A phenylalanine on a loop stands out in this site, which is otherwise helical and rich in alanine. The target is a bacterial NmrA-like domain-containing protein, possibly a single domain of it, and the binder is a nanobody, numbered sequentially along its chain. Every structure and outcome here is a prediction, and none rests on a binding measurement.

Target: MPYTIVRSTQFFEFLGGIADSSAIGNVIRISPGLFQPIASDDVAAFVADAALAAPKNGIVEIAGPERGPFNEIVARYLKAAGDPREVVRDPDARYFGGKVDDRSLVPLGDARLGRIGFDEWFRRSREGA

Starting nanobody: QVQLQESGGGLVQPGGSLRLSCAASGSTIRNSLVGWYRQAPGKQREPVAISLIGGGTRYAEPVKGRFTISRDNAQNKVYLQMNSLKPEDTAVYYCWLFPIFGPEDSWGQGTQVTVSS

Structure prediction before any mutation:
């Protein structure tokens, strides 16, 4: 059976939930490991294009266009959202129970990159609100 | 559990038009890819048209310029306007929904479109 599997990095849309689930009081502890969030609109486009293309019989990895430290991306989101909670860099902080390092949350090889970065994604999210 | 029900199929002469509708229930289509696939006798099911979350569309090459997909998120419906129909368009047409944040896609039962003189 011909197939193509699309595997993506975590969604920008999860940043609020990530912050909330990582909070102890007003302090949010996040690992500095690399993170490369993708917009759901970019995932939709890749899935549609894969559906219409010839099957690859394998995995296509996709990621957002901006790779950076997880703690810094969460802090950027909170600042943009007007959330005053403090993000503390914690190399030992876990994500869904797993240790986070520079290989955990980003593609390890070639990946196709979405076009929507943080600023454009955030702008779009405010328009839909 | 999303359920999809197609309607609007039928028999039409070459050059004619049909409009397919798909009613979704059990969840909103707002955060889903939605679209149409078709399966002709003896062939594999193939994509026809896909509506993206943000308003973009994608079409298979044989139908570009002739078919138009649209969606109504408020009414939870997906449409396929088929113009300039050809005998090659004869197939069972299936509504398809892919939830971006959910676990698996959903399929309708299909509606027959037959293009014959």
């Amino acid at each position: 059976m011909p197939y193509t599997i699309v595997r993506s990095t975590q969604f920008f849309e999860f940043l609020g939930g990530i912050a909330d689930s990582s909070a102890i009081g007003n302090v949010i502890r996040i690992s500095p490991g690399l993170f490369q969030p993708i917009a759901s609109d970019d995932v939709a486009a890749f899935v549609a294009d894969a559906a219409l293309a010839a099957p690859k019989n394998g995995i296509v990895e996709i990621a957002g266009p901006e790779r950076g430290p997880f703690n810094e991306i969460v802090a950027r989101y909170l600042k943009a959202a007007g959330d005053p909670r403090e993000v503390v860099r914690d190399p030992d902080a876990r994500y869904f129970g797993g240790k986070v390092d520079d290989r955990s949350l980003v593609p390890l090889g070639d990946a196709r990159l979405g076009r929507i970065g943080f600023d454009e994604w955030f702008r779009r999210s405010r328009e839909g609100a | 559990q999303v359920q999809l029900q197609e309607s609007g199929g039928g028999l039409v002469q070459p050059g004619g038009s049909l409009r397919l509708s798909c009613a979704a229930s059990g969840s909103t289509i707002r955060n889903s890819l939605v679209g149409w696939y078709r399966q002709a006798p003896g062939k594999q099911r193939e994509p026809v048209a896909i509506s993206l979350i943000g308003g973009g569309t994608r079409y298979a090459e044989p139908v570009k310029g002739r078919f138009t997909i649209s969606r109504d998120n408020a009414q939870n419906k997906v449409y396929l306007q088929m113009n300039s129909l050809k005998p090659e368009d004869t197939a069972v047409y299936y509504c398809w929904l892919f939830p971006i944040f959910g676990p698996e896609d959903s399929w309708g039962q299909g509606t027959q479109v037959t293009v014959s003189s």

At the start, the binder's CDR3 residues Ile100 and Phe101 both touch that loop residue, target Phe11, along with target Ser40. Ile100 also reaches target Ala44, and Phe101 reaches target Glu13 and Phe14. The binder's Leu33 (CDR1), Ile50, Leu52 and Ile53 (CDR2), Phe98 (CDR3) and Pro47 (framework) cover the target's helical stretch from Ala44 to Leu52. Arg58 in CDR2 forms a salt bridge with target Asp49.

Swaps are always in the binder. Each design is built on and compared with the baseline, the best design so far, which is initially the starting nanobody.

## Design 1: positions 53 and 58

With isoleucine 53 to tryptophan and arginine 58 to serine, predicted affinity is far lower. Ile53 rests on target Ala44, while Arg58 pairs with target Asp49 and leans on target Leu52. Serine cannot keep the salt bridge and tryptophan may crowd the helix, but the model finds no reliable pose in which to check either idea.

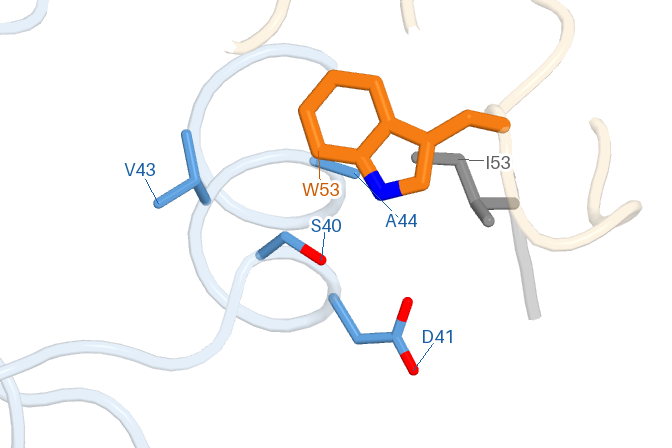
Isoleucine 53 to tryptophan, with the old side chain in gray, the new one in orange, and target Ser40, Asp41, Val43 and Ala44 in blue. Dashes in these pictures mark polar contacts in a single prediction; only those that persist from model to model count as bonds in the text.

## Design 2: positions 54 and 100

Glycine 54 to asparagine and isoleucine 100 to tryptophan send computed binding sharply down. Gly54 in CDR2 only grazes target Asp41, whereas Ile100 fits against target Phe11, Ser40 and Ala44. Both replacements add bulk that may not fit, though the complex is too uncertain to tell.

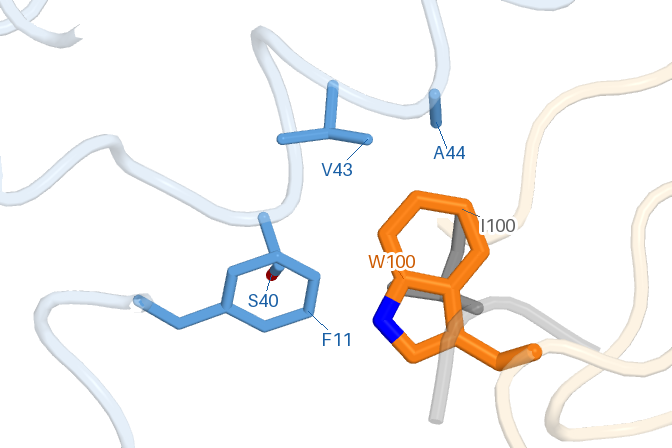
Isoleucine 100 to tryptophan beside target Phe11, Ser40, Val43 and Ala44.

## Design 3: positions 58 and 101

Combining arginine 58 to tryptophan with phenylalanine 101 to leucine makes the nanobody much less likely to bind, by the model. The swaps remove both the charge facing target Asp49 and the ring lying against target Phe11 and Phe14. No dependable pose emerges, and either loss could contribute.

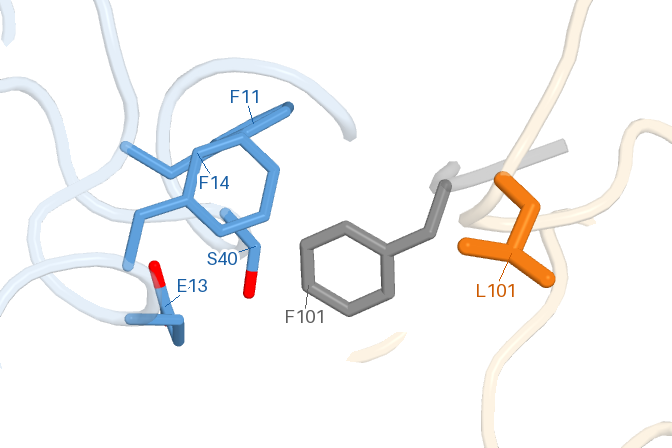
Phenylalanine 101 to leucine, laid onto the baseline pose, with target Phe11, Glu13, Phe14 and Ser40.

## Design 4: positions 50 and 58

The design with isoleucine 50 to leucine and arginine 58 to methionine ranks worse. The binder docks differently: position 50 leaves target Ala48, position 58 leaves target Asp49 and Leu52, and both settle on target Ala44. Methionine is long but uncharged, so the missing salt bridge may be what lets the binder shift.

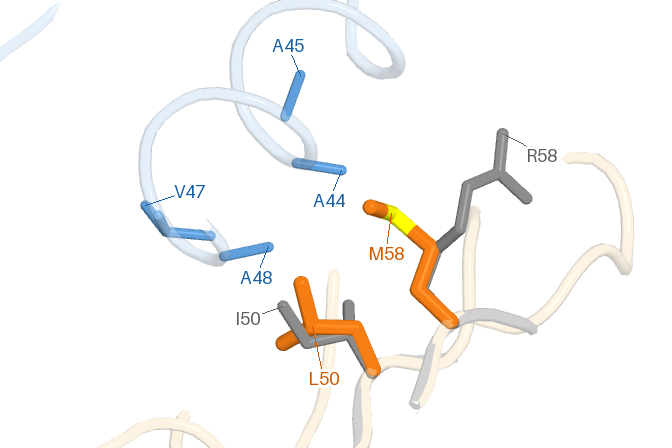
Arginine 58 to methionine and isoleucine 50 to leucine, with the old binder laid onto the new pose, near target Ala44, Ala45, Val47 and Ala48.

## Design 5: positions 33 and 50

Leucine 33 to tyrosine plus isoleucine 50 to lysine is far inferior by the score. Leu33 covers target Ala44 and Val47, and Ile50 covers target Ala48. A large polar ring and a positive charge are plausibly poor partners for these small nonpolar side chains, but the variant cannot be placed with confidence.

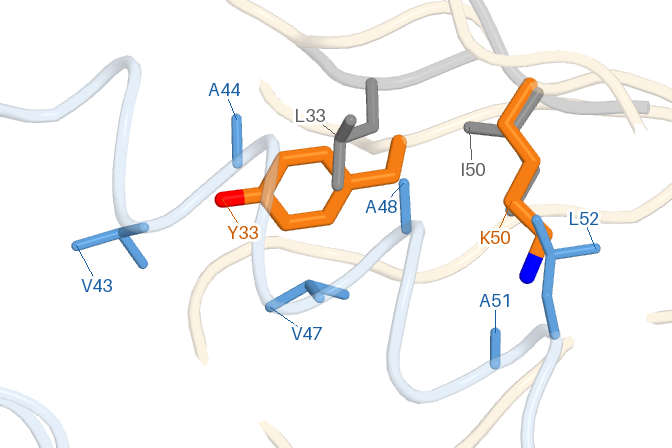
Leucine 33 to tyrosine and isoleucine 50 to lysine, with target Val43, Ala44, Val47, Ala48, Ala51 and Leu52.

## Design 6: positions 98 and 100

After phenylalanine 98 to leucine and isoleucine 100 to histidine, computed binding goes down steeply. The first swap shrinks the side chain touching target Val47, and the second puts a polar ring where isoleucine meets target Phe11 and Ala44. Both could weaken hydrophobic packing, although there is no trustworthy pose to show it.

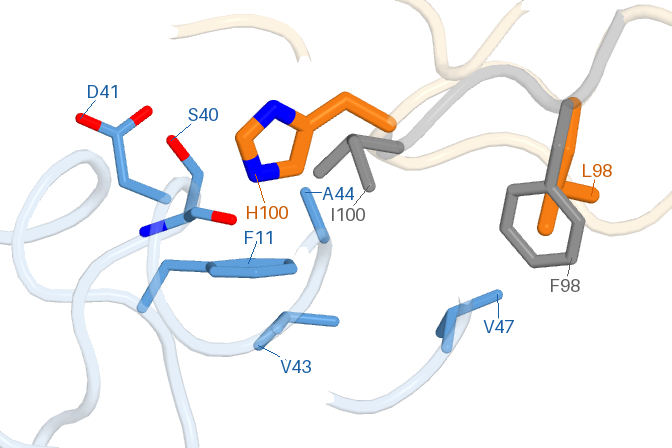
Isoleucine 100 to histidine and phenylalanine 98 to leucine, laid onto the baseline pose, with target Phe11, Ser40, Asp41, Val43, Ala44 and Val47.

## Design 7: positions 59 and 101

Predicted affinity is lower with tyrosine 59 to isoleucine and phenylalanine 101 to leucine. Position 59 in CDR2 only brushes target Leu52, before and after. Leu101 keeps target Phe11, Glu13 and Phe14 but loses Ser40, suggesting that it fills the space less well. Since a pose survives here, Leu101 alone probably does not explain the collapse of design 3.

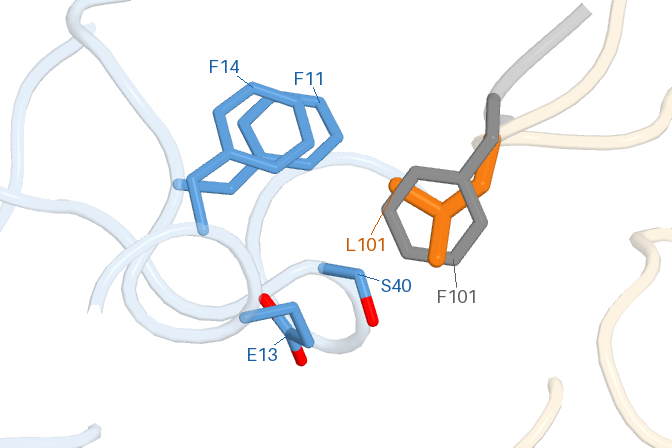
Phenylalanine 101 to leucine among target Phe11, Glu13, Phe14 and Ser40.

## Design 8: positions 50 and 101

Isoleucine 50 to phenylalanine with phenylalanine 101 to histidine ranks better. Where Ile50 touches only target Ala48, Phe50 extends to target Ala51 and Leu52. Alanines leave a shallow nonpolar surface that should suit a flat ring. His101 stays against target Phe11, Glu13 and Phe14 and now hydrogen-bonds to Ser40.

Elsewhere, the binder's Ile53 gains target Ser40 and Asp41, while its Arg58 leaves target Leu52. Neither swap can take sole credit, and both enter the new baseline.

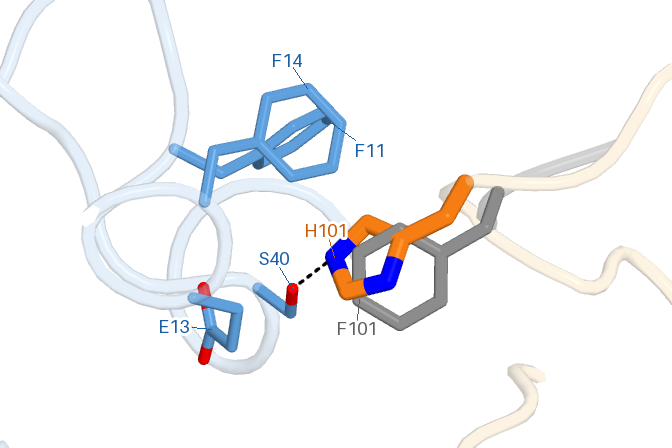
Phenylalanine 101 to histidine with target Phe11, Glu13, Phe14 and Ser40.

## Design 9: positions 33 and 53

Leucine 33 to isoleucine and isoleucine 53 to valine leave the binder less likely to bind, by the model. Ile33 still touches target Ala44 and Val47. The shorter Val53 keeps target Ala44 but loses Ser40 and Asp41, which may outweigh the contact Arg58 regains with target Leu52.

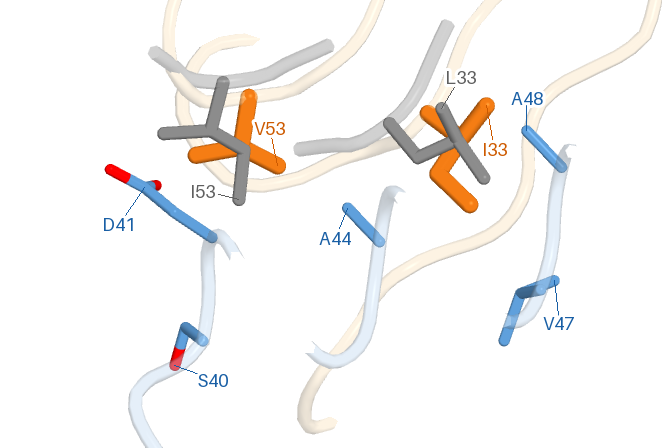
Leucine 33 to isoleucine and isoleucine 53 to valine, with target Ser40, Asp41, Ala44, Val47 and Ala48.

## Design 10: positions 101 and 103

Computed binding goes up with histidine 101 to phenylalanine and proline 103 to glycine. The restored Phe101 trades the hydrogen bond to target Ser40 for packing against it, and still meets target Phe11, Glu13 and Phe14. Position 103 in CDR3 makes no lasting contact in either form, so any effect is probably indirect, perhaps through a more flexible loop.

The binder's Ile53 and Gly54 gain backbone hydrogen bonds to target Asp41, and Ile53 leaves target Ala44. The two swaps' contributions cannot be separated. This becomes the baseline, carrying Phe50, Phe101 and Gly103.

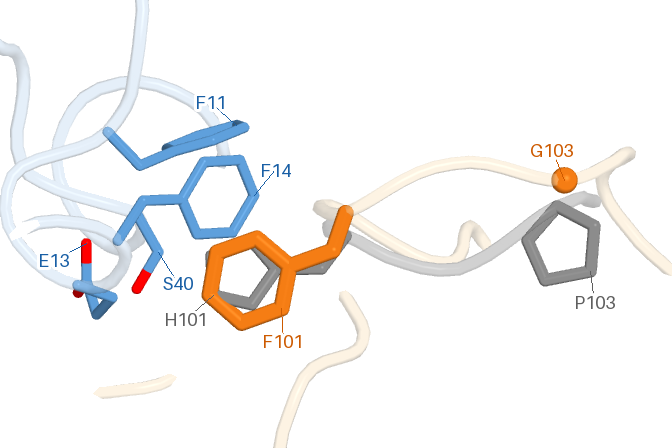
Histidine 101 to phenylalanine and proline 103 to glycine, with target Phe11, Glu13, Phe14 and Ser40.

## Design 11: positions 33 and 58

The pairing of leucine 33 to arginine and arginine 58 to tyrosine ranks far worse. In the baseline, Leu33 covers target Ala44, Val47 and Ala48, while Arg58 touches target Ala48 and pairs with Asp49. The swaps in effect move a positive charge from an acidic partner to a nonpolar patch, a likely reason why no convincing pose is found.

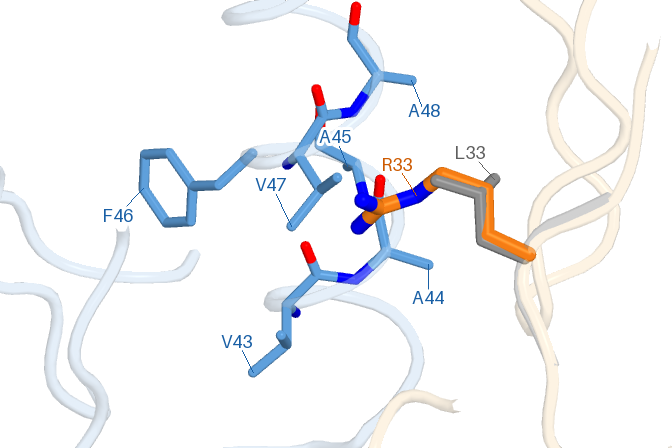
Leucine 33 to arginine, laid onto the baseline pose, with target Val43, Ala44, Ala45, Phe46, Val47 and Ala48.

## Design 12: positions 33 and 59

With leucine 33 to glutamine and tyrosine 59 to aspartate, the design is inferior by the score. Gln33 touches target Ala44 and hydrogen-bonds to its backbone, but gives up target Val47 and Ala48. Position 59 stays at the fringe of target Leu52. The binder's Ile53 also loses target Ser40 and its bond to Asp41, and Ile100 loses target Phe11. The new hydrogen bond apparently does not repay these losses.

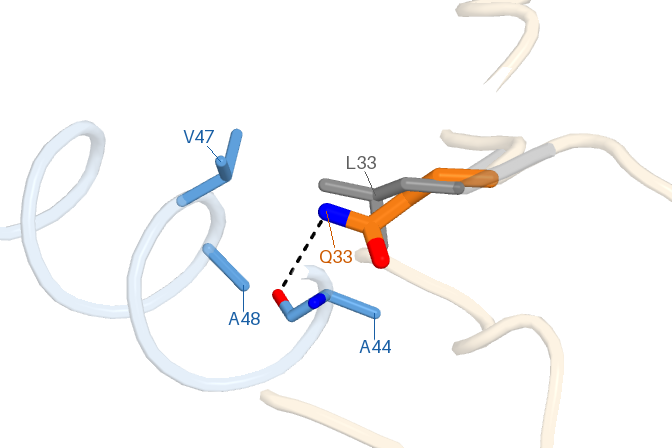
Leucine 33 to glutamine facing target Ala44, Val47 and Ala48.

## Design 13: positions 50 and 100

Phenylalanine 50 to leucine and isoleucine 100 to glycine give a much lower predicted affinity. The pose changes, with Leu50 on target Ala44 instead of Ala48, Ala51 and Leu52. Ile100 lies against target Phe11, Ser40, Val43 and Ala44, whereas Gly100 merely skims target Ser8 and Phe11. Trimming hydrophobic side chains at both ends of the site probably leaves too little to hold the binder in place.

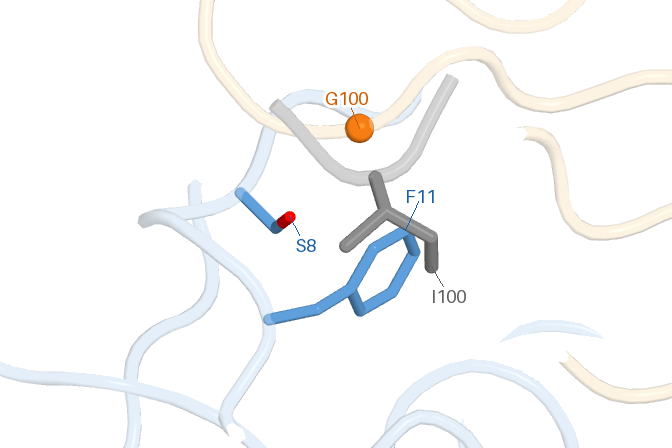
Isoleucine 100 to glycine, with the old binder laid onto the new pose, near target Ser8 and Phe11.

## Design 14: positions 53 and 58

Isoleucine 53 to proline and arginine 58 to lysine leave computed binding about level. Lys58 preserves the salt bridge to target Asp49 and lies along target Ala45 rather than Ala48. Pro53, lacking a backbone NH, loses the bond to target Asp41 and moves from target Ser40 to Ala44, while the binder's Leu52 picks up Asp41. The result suggests that either positive residue can serve at 58. The baseline stays as it is.

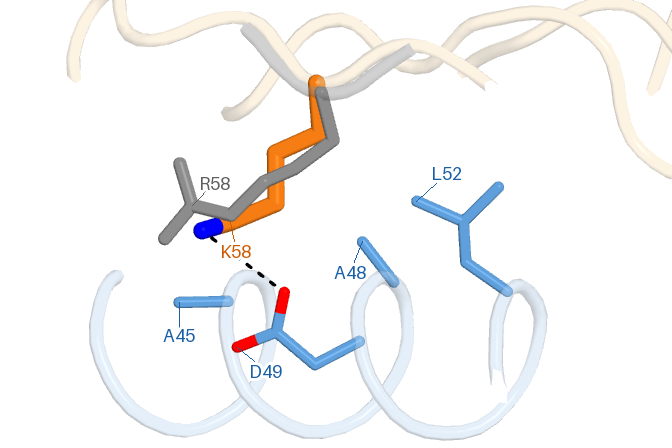
Arginine 58 to lysine with target Ala45, Ala48, Asp49 and Leu52.

## Design 15: positions 33 and 101

A binder with leucine 33 to glutamine and phenylalanine 101 to leucine is less likely to bind, by the model. Gln33 again exchanges target Val47 and Ala48 for a hydrogen bond to the Ala44 backbone, and Leu101 loses target Phe14. As in design 12, the binder's Ile53 loses its hold on target Ser40 and Asp41, pointing to the shared glutamine as a disturbance to CDR2.

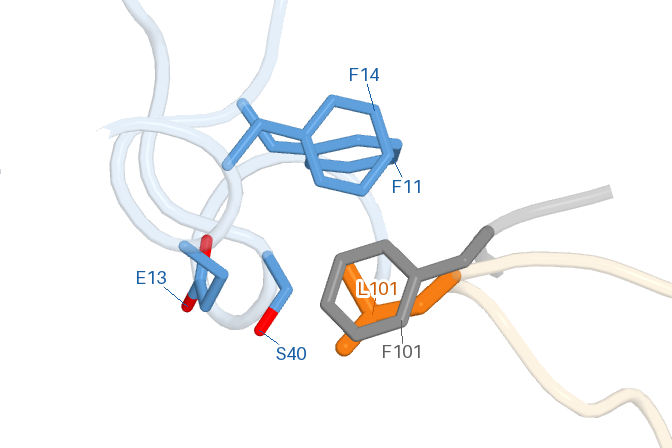
Phenylalanine 101 to leucine alongside target Phe11, Glu13, Phe14 and Ser40.

## Design 16: positions 52 and 59

Leucine 52 to glycine together with tyrosine 59 to histidine ranks much worse. The binder's Leu52 covers target Ala44 and Ala45, but glycine hardly reaches Ala44 or Asp41, and neighbouring Ile53 loses its backbone bond to target Asp41. His59 is as marginal to target Leu52 as tyrosine is, so the missing leucine side chain is the likelier cause.

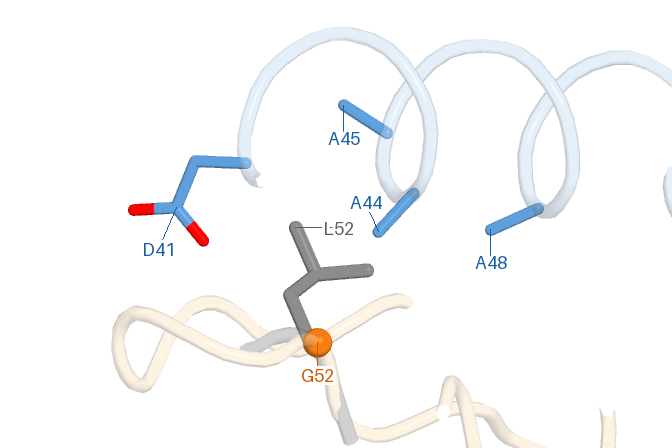
Leucine 52 to glycine opposite target Asp41, Ala44, Ala45 and Ala48.

## What the predictions favor

Design 10 is the best overall. It ranks far better than the start and has a confidently predicted interface, with just two net swaps: isoleucine 50 to phenylalanine and proline 103 to glycine.

Final nanobody: QVQLQESGGGLVQPGGSLRLSCAASGSTIRNSLVGWYRQAPGKQREPVAFSLIGGGTRYAEPVKGRFTISRDNAQNKVYLQMNSLKPEDTAVYYCWLFPIFGGEDSWGQGTQVTVSS

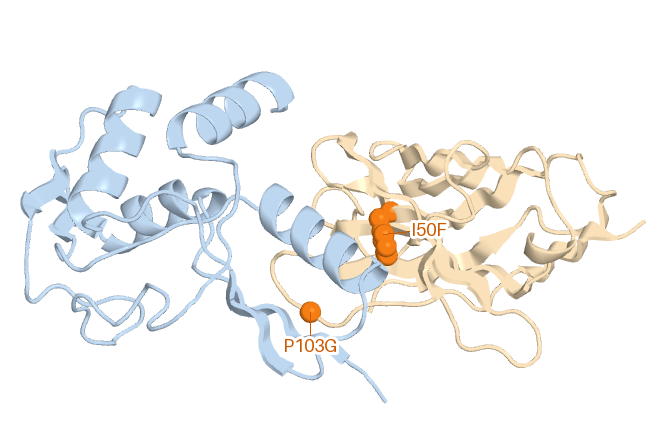
The whole final complex, with the target in pale blue, the binder in pale orange and the side chains that differ from the start as orange spheres.

The predictions favor close hydrophobic cover of the target's alanine-rich helix: leucines at binder positions 33 and 52 over target Ala44 and its neighbours, Phe98 on target Val47, and an aromatic ring at 50 spanning target Ala48, Ala51 and Leu52. Around target Phe11, they favor isoleucine at binder position 100 and a ring at 101, phenylalanine in the best design.

The target's aspartates supply the polar anchors. Asp49 is best met by arginine or lysine at binder position 58, and Asp41 by the backbone of binder residues 53 and 54.

Because all swaps come in pairs, the cautions are inferences. The model disfavors designs that remove the charge at binder position 58, put polar or charged groups at 33 or lysine at 50, place tryptophan at 53 or 100, use leucine at 101, or strip 52 or 100 down to glycine.